Side-chain substitutions in an antibody Fv modelled against a lasso peptide biosynthesis B2 protein

The target, a bacterial lasso peptide biosynthesis B2 protein or one domain of it, has the sequence MVVRPWFVTAFGAVALARWSLRFGGFRRTLRWARWYGDRVAGRATRGVPDRIARGVAVAAAFFPGRAICLEQSVALYLLLRRWGHPATLRVGVQPYPFLAHAWVELDGAPLLENDDDMVKFVAFPEAFA

The starting Fv has the sequence VH: QVQLVESGGGVVQPGRSLRLSCAASGFTFSDYSMHWVRQTPDRGLEWVAIIHYEGSNKFYADSVKGRFTISRDNYKNTLYLQMNSLRAEDTAVYFCARLNTDYRGSPALVYWGQGTLVTVSS VL: DIQMTQSPSTLSASVGDRVTITCRASQSIGDDLAWYQQKPGKAPKLLIYKASTLQTGVPSRFSGSGSGTEFTLTISGLQPDDFVTYYCLQSFRLYTFGQGTKVEIK

The predicted pose of the binder on its target:
Amino acid sequence: MVVRPWFVTAFGAVALARWSLRFGGFRRTLRWARWYGDRVAGRATRGVPDRIARGVAVAAAFFPGRAICLEQSVALYLLLRRWGHPATLRVGVQPYPFLAHAWVELDGAPLLENDDDMVKFVAFPEAFA
Amino acid sequence: QVQLVESGGGVVQPGRSLRLSCAASGFTFSDYSMHWVRQTPDRGLEWVAIIHYEGSNKFYADSVKGRFTISRDNYKNTLYLQMNSLRAEDTAVYFCARLNTDYRGSPALVYWGQGTLVTVSS
Amino acid sequence: DIQMTQSPSTLSASVGDRVTITCRASQSIGDDLAWYQQKPGKAPKLLIYKASTLQTGVPSRFSGSGSGTEFTLTISGLQPDDFVTYYCLQSFRLYTFGQGTKVEIK
Repeated sequence: MVVRPWFVTAFGAVALARWSLRFGGFRRTLRWARWYGDRVAGRATRGVPDRIARGVAVAAAFFPGRAICLEQSVALYLLLRRWGHPATLRVGVQPYPFLAHAWVELDGAPLLENDDDMVKFVAFPEAFA
Repeated sequence: QVQLVESGGGVVQPGRSLRLSCAASGFTFSDYSMHWVRQTPDRGLEWVAIIHYEGSNKFYADSVKGRFTISRDNYKNTLYLQMNSLRAEDTAVYFCARLNTDYRGSPALVYWGQGTLVTVSS
Repeated sequence: DIQMTQSPSTLSASVGDRVTITCRASQSIGDDLAWYQQKPGKAPKLLIYKASTLQTGVPSRFSGSGSGTEFTLTISGLQPDDFVTYYCLQSFRLYTFGQGTKVEIK
């Protein structure tokens, strides 16, 4: 039952990210997410990162309105860290036209992003928060 | 004992193509992102490309984007670099490299092959 | 695109000296910087990652510092095997090496 258990976990992670962003705000959400990631560091890896990322995207589609890139990225970060992958949560901006974007990296490269999309964004250093 | 062995280097004319291979052993190949890095005496080390685990995510240095394609075959434990439209400035020793996966911080290229020489000249 | 400027390009020193090599990034990269050593004819060897963390098995005479845009590799008490080339690598936005610093015997 791989689809059902991980889907509930992915759905829960997106919901948690949405709740945290709405009531805790951007900076607090990044801070506690990264705190969690550091707390669980060193766990044995489980699952395939590409499939975990797809699972988050599928779960996000079931949210009414908008499971935005920031909500999905926080959720993906939490799940990858929970399952032992040393993911990094990035946030960046495109200045003209202004656009904010969040994404998750593994091994120094974005997951589920292509080169052309990412050239436009200037990332904040992780220590900023 | 992680082992990476590059092959497929040689002399080719500008505008031609060449395919490099990197045979991996001593670790579970599909669990790791893989890289190509090249080196010339006058420009030093230059990162070329990365490919993630199942091969869906690929990223390239600007100098090779559109001309080179990184790929992997996880059943054969082999990493590839297809180099098209070769130029004289692509002349270099090409290394494949693997990250150290045990760190809670930034990635680091710890395991390297011996390299294979590619010479692009008329 | 992040450029890494490494200085000096060549450094002359004697055994036992304390030397420093600097890497400057064109934008802030936090602490996503590594230092590599490369002996002639060999693949690079990781010395320091995350700007200041010493890789397992690397002698303690190597140390790294810095964050943001400026980073320093320090070698305290140069040994004969240290007269080789050193590179920095940023991993904040993909990967970019510095140009390299060759440490030569005076």

The site centres on the target loop from Leu106 to Leu111, flanked by Val48 to Arg51, the strand residue Arg90 and the stretch from Met118 to Pro125. Numbering is sequential along each chain; antibody residues are marked VH or VL, and unmarked residues belong to the target. All structures here are modelled, and every effect on binding is a prediction drawn from them.

The first variant, VH I50W/N57F, enlarges two CDR-H2 residues that rest against Ala109 and Leu111, respectively. It should bind far less tightly than the starting sequence, which remains the parent. No reliable pose emerges, perhaps because two added aromatic rings crowd the central loop.

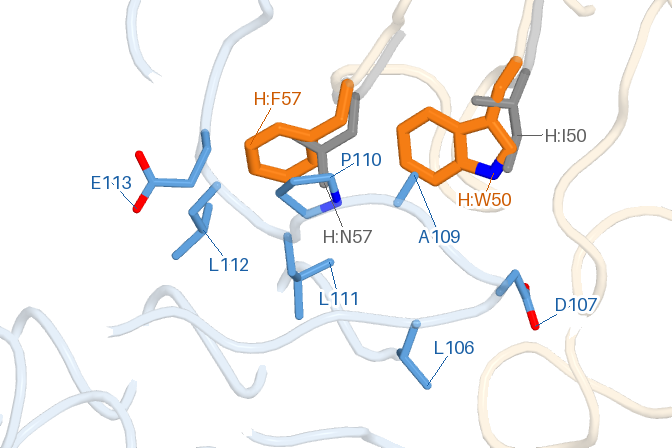
VH I50W/N57F is overlaid on the parent pose near Ala109 and Leu111, with old side chains gray, new ones orange and target residues blue. Only one of the repeated predictions is pictured each time, with dashes for its possible hydrogen bonds; the text follows the consensus of the predictions, so the two can differ.

VH F59P with VL R93Y replaces a ring lying against Ala109, Pro110, Asn114 and Asp115, and an arginine hydrogen-bonded to the Met118 backbone. The predicted outcome is a loss of affinity. The pose is uncertain, but proline could hardly cover the same surface as phenylalanine and may distort the local backbone.

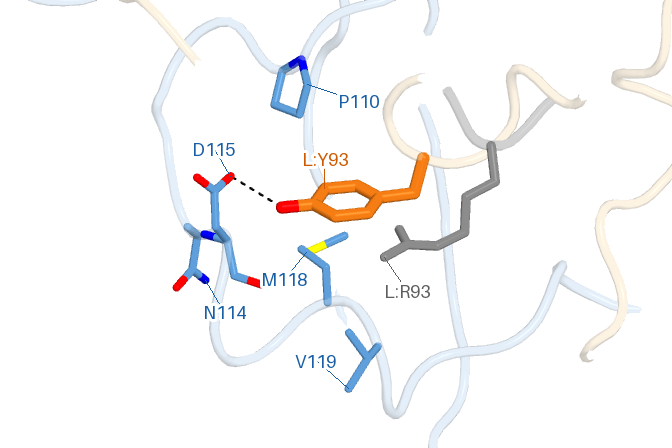
VL R93Y is shown with Asp115, Met118 and Val119.

VH R104Y with VL S91E alters two marginal contacts, the first with Arg81 and the second with Arg90 and Gly108. This variant is likely a much poorer binder than the parent. It has no dependable pose, and such faint original contacts do not explain the loss.

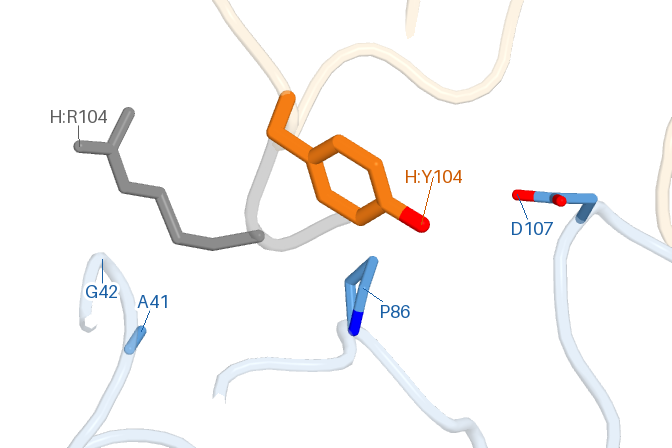
VH R104Y is overlaid on the parent pose near Ala41, Gly42 and Pro86.

VH S56I with VL R93E changes the hydrogen-bond partners of Asp50 and the Met118 backbone. The Fv is then expected to hold the target far more loosely. No credible pose is found; isoleucine cannot replace the serine hydroxyl, and glutamate may be unwelcome near acidic Asp115.

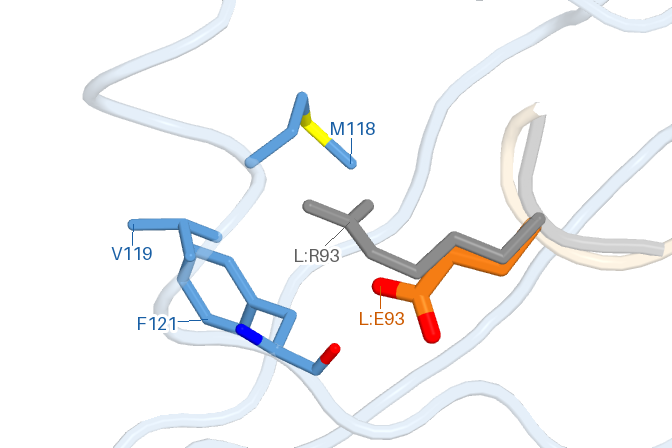
VL R93E is overlaid on the parent pose near Met118, Val119 and Phe121.

In VH Y53R/P107T, the outgoing tyrosine packs against Pro49 and Leu106 and hydrogen-bonds to Asp107, which the outgoing proline also touches. The modelled interaction is stronger, and this variant becomes the parent sequence. VH Arg53 forms a salt bridge with Asp107, VH Thr107 keeps the packing, and the VH Arg104 backbone gains a hydrogen bond to Arg81. Pairing the aspartate's charge may help outweigh the loss of the VH Glu54 salt bridge to Arg51 and some packing on Ala109 and Leu111, although neither substitution is tested alone.

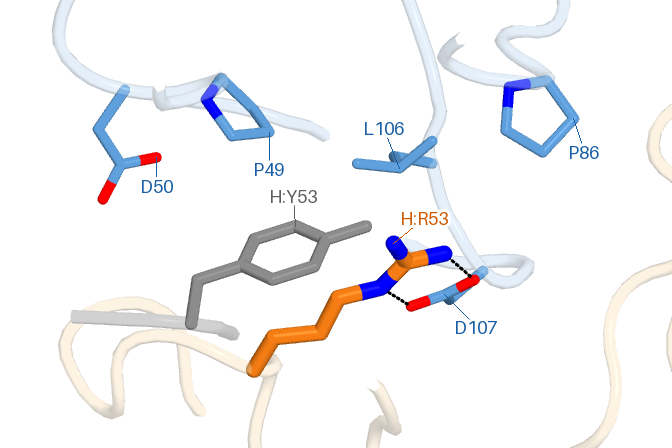
VH Y53R is shown with Pro49, Leu106 and Asp107.

VH S33R/H52V/T101Y replaces three hydrogen-bonding residues: the serine and threonine engage Asp107, and the histidine the Leu106 backbone. The variant should bind much less tightly than the parent, and it cannot be placed with confidence. Asp107 may need small polar neighbours here, even over another positive charge, and valine's side chain cannot hydrogen-bond.

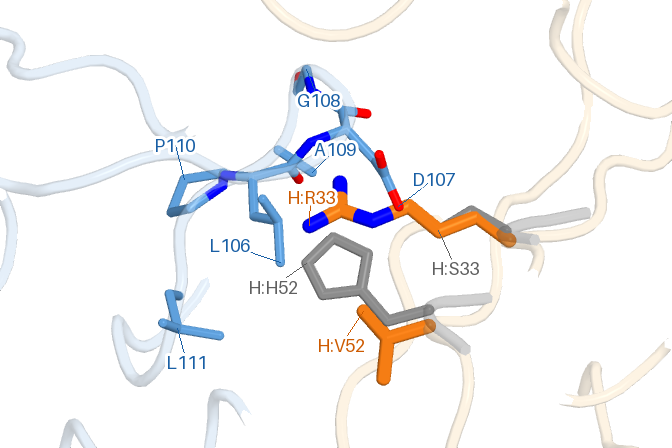
VH S33R/H52V is overlaid on the parent pose near Leu106, Asp107 and Ala109.

VH Y103P with VL S28D exchanges a tyrosine resting on Ala41 and a serine that only grazes Pro125. A gain of affinity is predicted, and both substitutions pass into the parent. VH Pro103 packs against Ala41 and Gly42, with a backbone hydrogen bond to Arg81, while VL Asp28 settles against Pro125. VH Ile50 regains Ala109, and VH Arg104 reaches Asp38. Proline may hold CDR-H3 in a suitable shape, though the credit could be shared.

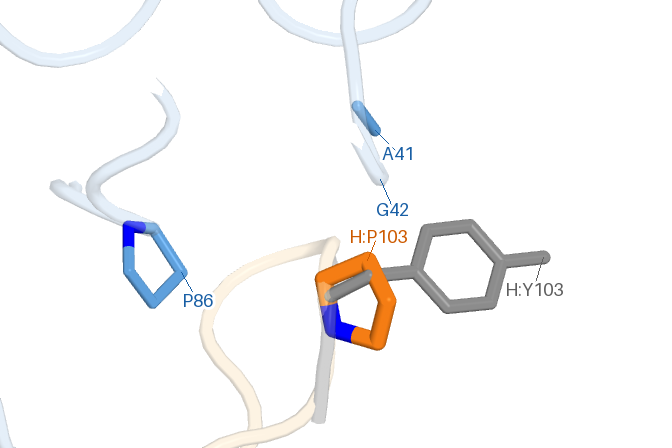
VH Y103P is shown with Ala41, Gly42 and Pro86.

VL R93G/Y95F removes an arginine now only brushing Met118, Val119 and Phe121, and a hydroxyl bonded to the Asp107 backbone. The variant is likely on par with the parent, which is retained. VL Gly93 makes no lasting contact, while VL Phe95 still covers Gly108, suggesting that the arginine and the hydroxyl both contribute little.

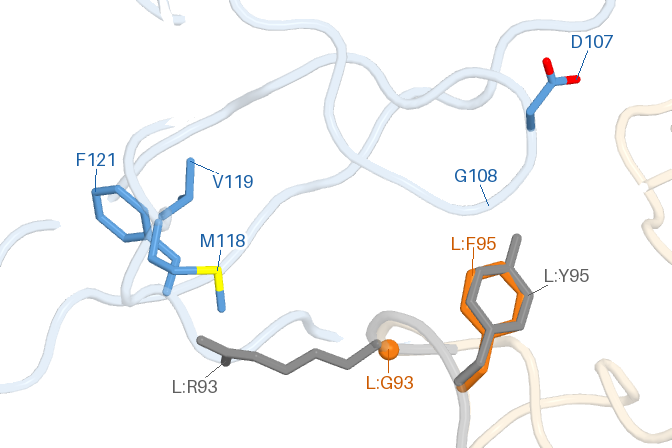
VL R93G/Y95F is shown with Asp107, Gly108 and Met118.

VH E54G/D102N with VL L94G alters a glutamate packed against Val48 and the like-charged Asp50, an aspartate at the fringe of Pro86, and a leucine on Ala109. The Fv is predicted to hold on more loosely. VH Asn102 stays peripheral and neither glycine keeps a stable contact, so lost packing probably outweighs any relief of repulsion.

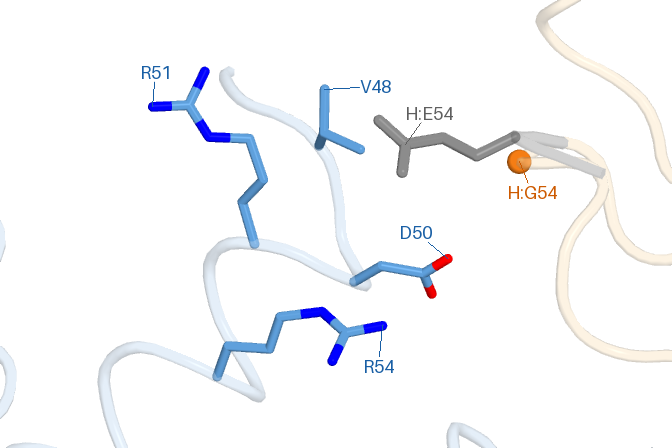
VH E54G is shown with Val48, Asp50 and Arg51.

VH H52R with VL D28T replaces the histidine that bonds to the Leu106 backbone and packs against Ala109 and Leu111, along with the aspartate on Pro125. The computed interaction is weaker than the parent's. VH Arg52 keeps the bond and adds one to the Pro110 backbone, but it leaves Ala109, and VH Asn57 loses its own bond to Pro110. With VL Thr28 only skimming Ala123 and Pro125, the variant seems to trade one hydrogen bond for another while shedding packing.

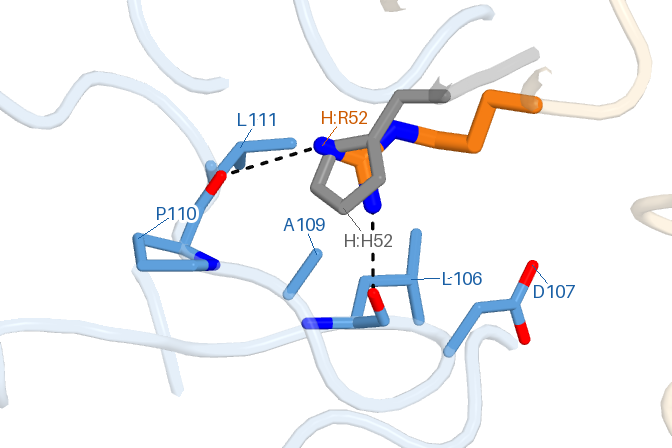
VH H52R is shown with Leu106, Ala109, Pro110 and Leu111.

VH P103L with VL L94G/Y95S changes the proline beside Ala41, Gly42 and Arg81, and the CDR-L3 residues covering Ala109 and Gly108. It should bind far less tightly. No trustworthy pose results, plausibly because CDR-H3 loses rigidity while the central loop loses much of its cover.

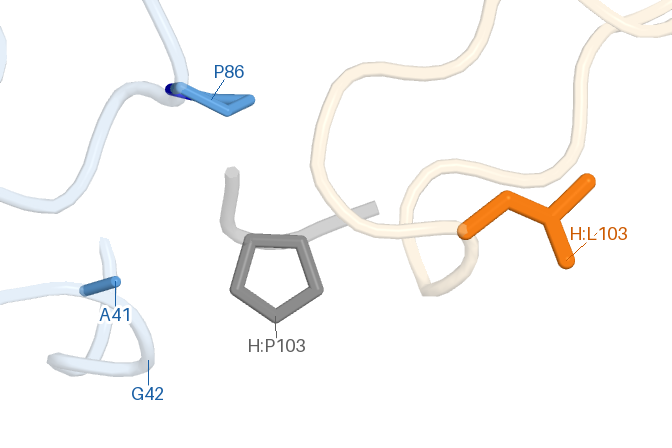
VH P103L is overlaid on the parent pose near Ala41, Gly42 and Pro86.

VH E54D with VL L94T shortens the side chains that meet Val48 and Asp50, and Ala109, respectively. The prediction is a loss of affinity. VH Asp54 gives up the packing yet keeps its charge near Asp50, and VL Thr94 makes no steady contact. VH Ile50 also leaves Ala109 and VL Tyr95 loses its hydrogen bond; a new salt bridge from VL Lys50 to Glu126 apparently cannot compensate.

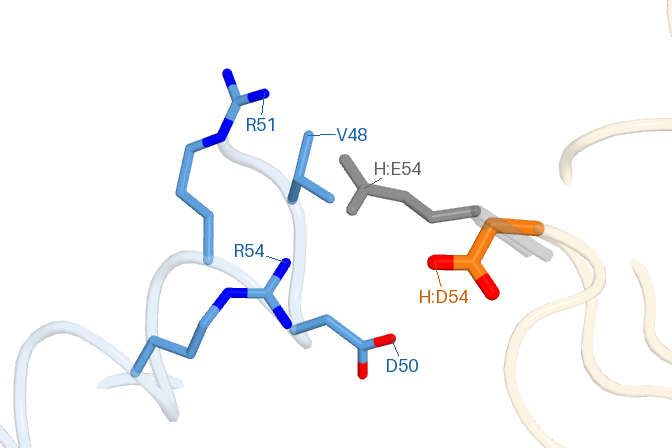
VH E54D is shown with Val48, Asp50 and Arg51.

VH H52W with VL D28V/S91D replaces the histidine on the central loop, the aspartate on Pro125 and a serine in slight contact with Arg90. This is likely a far poorer binder. The pose is unresolved, but tryptophan may be too bulky for the histidine's place, and VL Asp91 could compete with VL Asp32, the existing salt-bridge partner of Arg90.

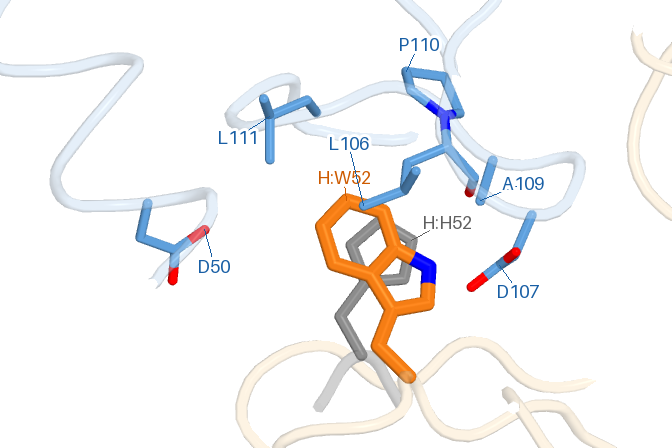
VH H52W is shown with Leu106, Ala109 and Leu111.

VL G30Q/R93K involves two residues at the rim, near Pro125 and Met118, respectively. The Fv is expected to grip the target more loosely. VL Lys93 hydrogen-bonds to the backbones of Met118 and Val119, while VL Gln30 makes only glancing contacts. However, VL Phe92 leaves Phe124 and Pro125, and VH Pro103 loses its bond to Arg81, which probably costs more than the lysine adds.

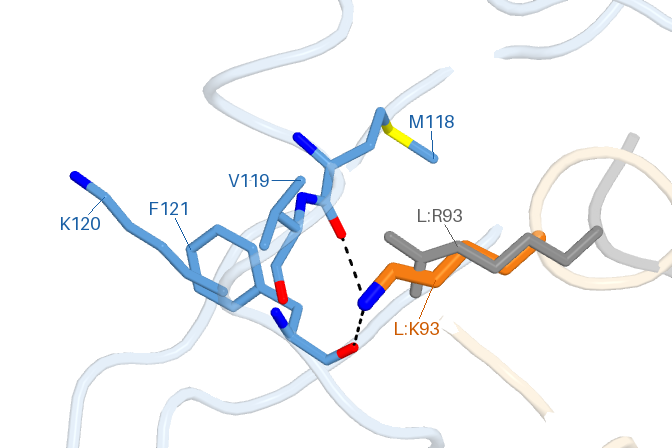
VL R93K is shown with Met118, Val119 and Phe121.

VH I50M/F59W substitutes two residues on Ala109, the phenylalanine also touching Pro110 and Asp115. The modelled interaction roughly matches that of the parent, which stays unchanged. Both new side chains keep the same partners, so a flexible methionine and a larger ring appear tolerated without adding anything.

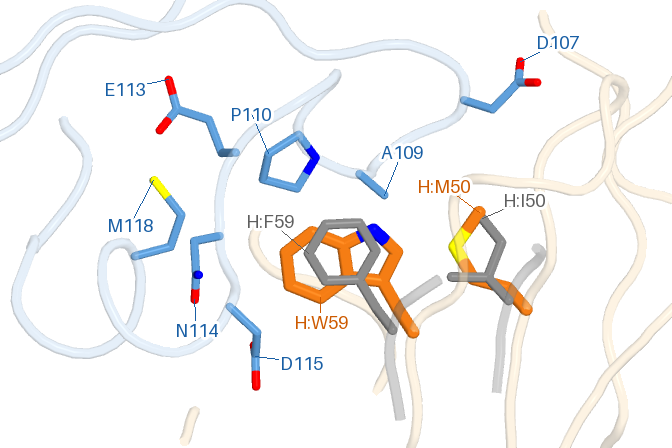
VH I50M/F59W is shown with Ala109, Pro110 and Asp115.

VH D102N/G105A makes conservative changes to CDR-H3 residues that scarcely reach Pro86 and, for the glycine, Arg81 and Thr88. The variant should bind far less tightly, and no convincing pose is obtained. The contacts do not account for this; the loop's shape may depend on glycine's backbone freedom or on the aspartate.

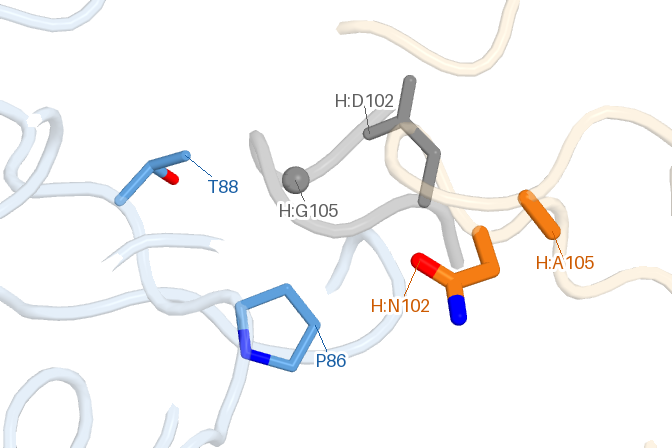
VH D102N/G105A is overlaid on the parent pose near Pro86 and Thr88.

VH F59Y/L99P with VL Y95F changes the ring on Ala109, Pro110 and Asp115, a leucine against Asp107, and the tyrosine bonded to the Asp107 backbone. Affinity is predicted to rise, and all three substitutions are kept. VH Tyr59 preserves the packing and adds hydrogen bonds to the Pro110 and Glu113 backbones, while VH Asn57 switches from Pro110 to Asp50 and the Leu112 backbone. VL Phe95 retains only Gly108, VH Pro99 has no persistent contact, and VH Arg104 leaves Asp38. The added hydroxyl is a plausible source of the gain, but no variant isolates it.

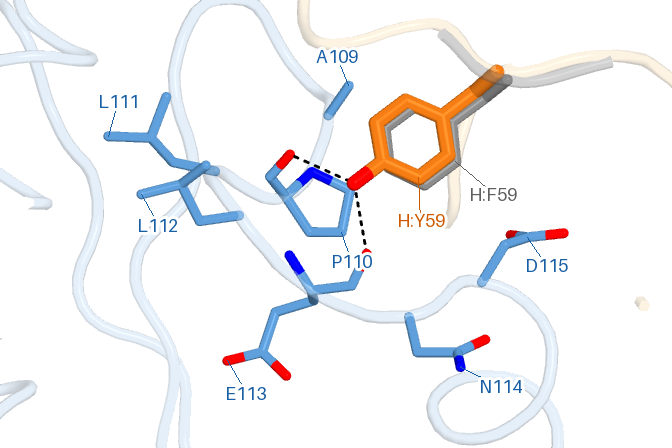
VH F59Y is shown with Ala109, Pro110, Glu113 and Asp115.

The best design overall carries VH Y53R/F59Y/L99P/Y103P/P107T and VL S28D/Y95F. It is predicted to bind far better than the starting Fv, with moderate confidence in the interface. Its sequence is VH: QVQLVESGGGVVQPGRSLRLSCAASGFTFSDYSMHWVRQTPDRGLEWVAIIHREGSNKYYADSVKGRFTISRDNYKNTLYLQMNSLRAEDTAVYFCARPNTDPRGSTALVYWGQGTLVTVSS VL: DIQMTQSPSTLSASVGDRVTITCRASQDIGDDLAWYQQKPGKAPKLLIYKASTLQTGVPSRFSGSGSGTEFTLTISGLQPDDFVTYYCLQSFRLFTFGQGTKVEIK

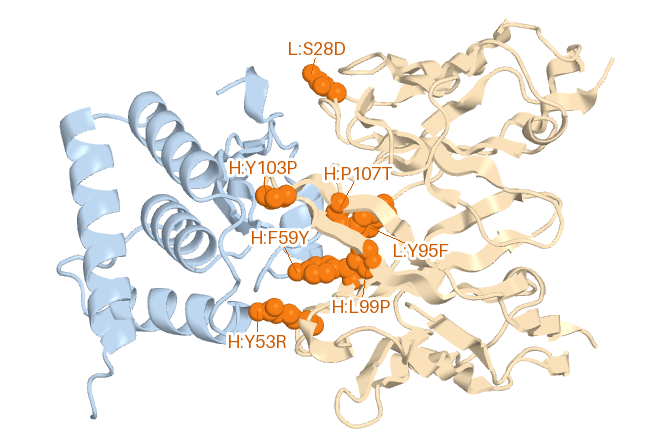
The final complex is shown with the target pale blue, the Fv pale orange and the substituted side chains as orange spheres.

The predictions favor a binder that encloses the central loop. Asp107 takes small hydroxyl side chains at VH 33 and 101; arginine at VH 53 accompanies a gain, although its salt bridge is not evident in the final model. The loop's backbone suits histidine at VH 52 and tyrosine at VH 59, while Gly108 and Ala109 call for nonpolar cover from VH Ile50, VL Leu94 and an aromatic ring at VL 95.

Around this core, the models favor VH Ser56 and Asn57 at Asp50, the reach of VH Glu54 toward Val48, and VH Pro103 beside Ala41, Gly42 and Arg81. VL Asp32 and VH Lys65 pair with the charges of Arg90 and Asp115, and VL Phe92 and Asp28 pack against Pro125. The changes to avoid, each judged only in combination, are bulky residues at VH 33, 52 and 101, paired aromatics at VH 50 and 57, shorter side chains at VH 54 and VL 94, acids at VL 91, and alterations to VH Asp102, Arg104 or Gly105. Extra polar contacts at the rim are not predicted to repay lost packing.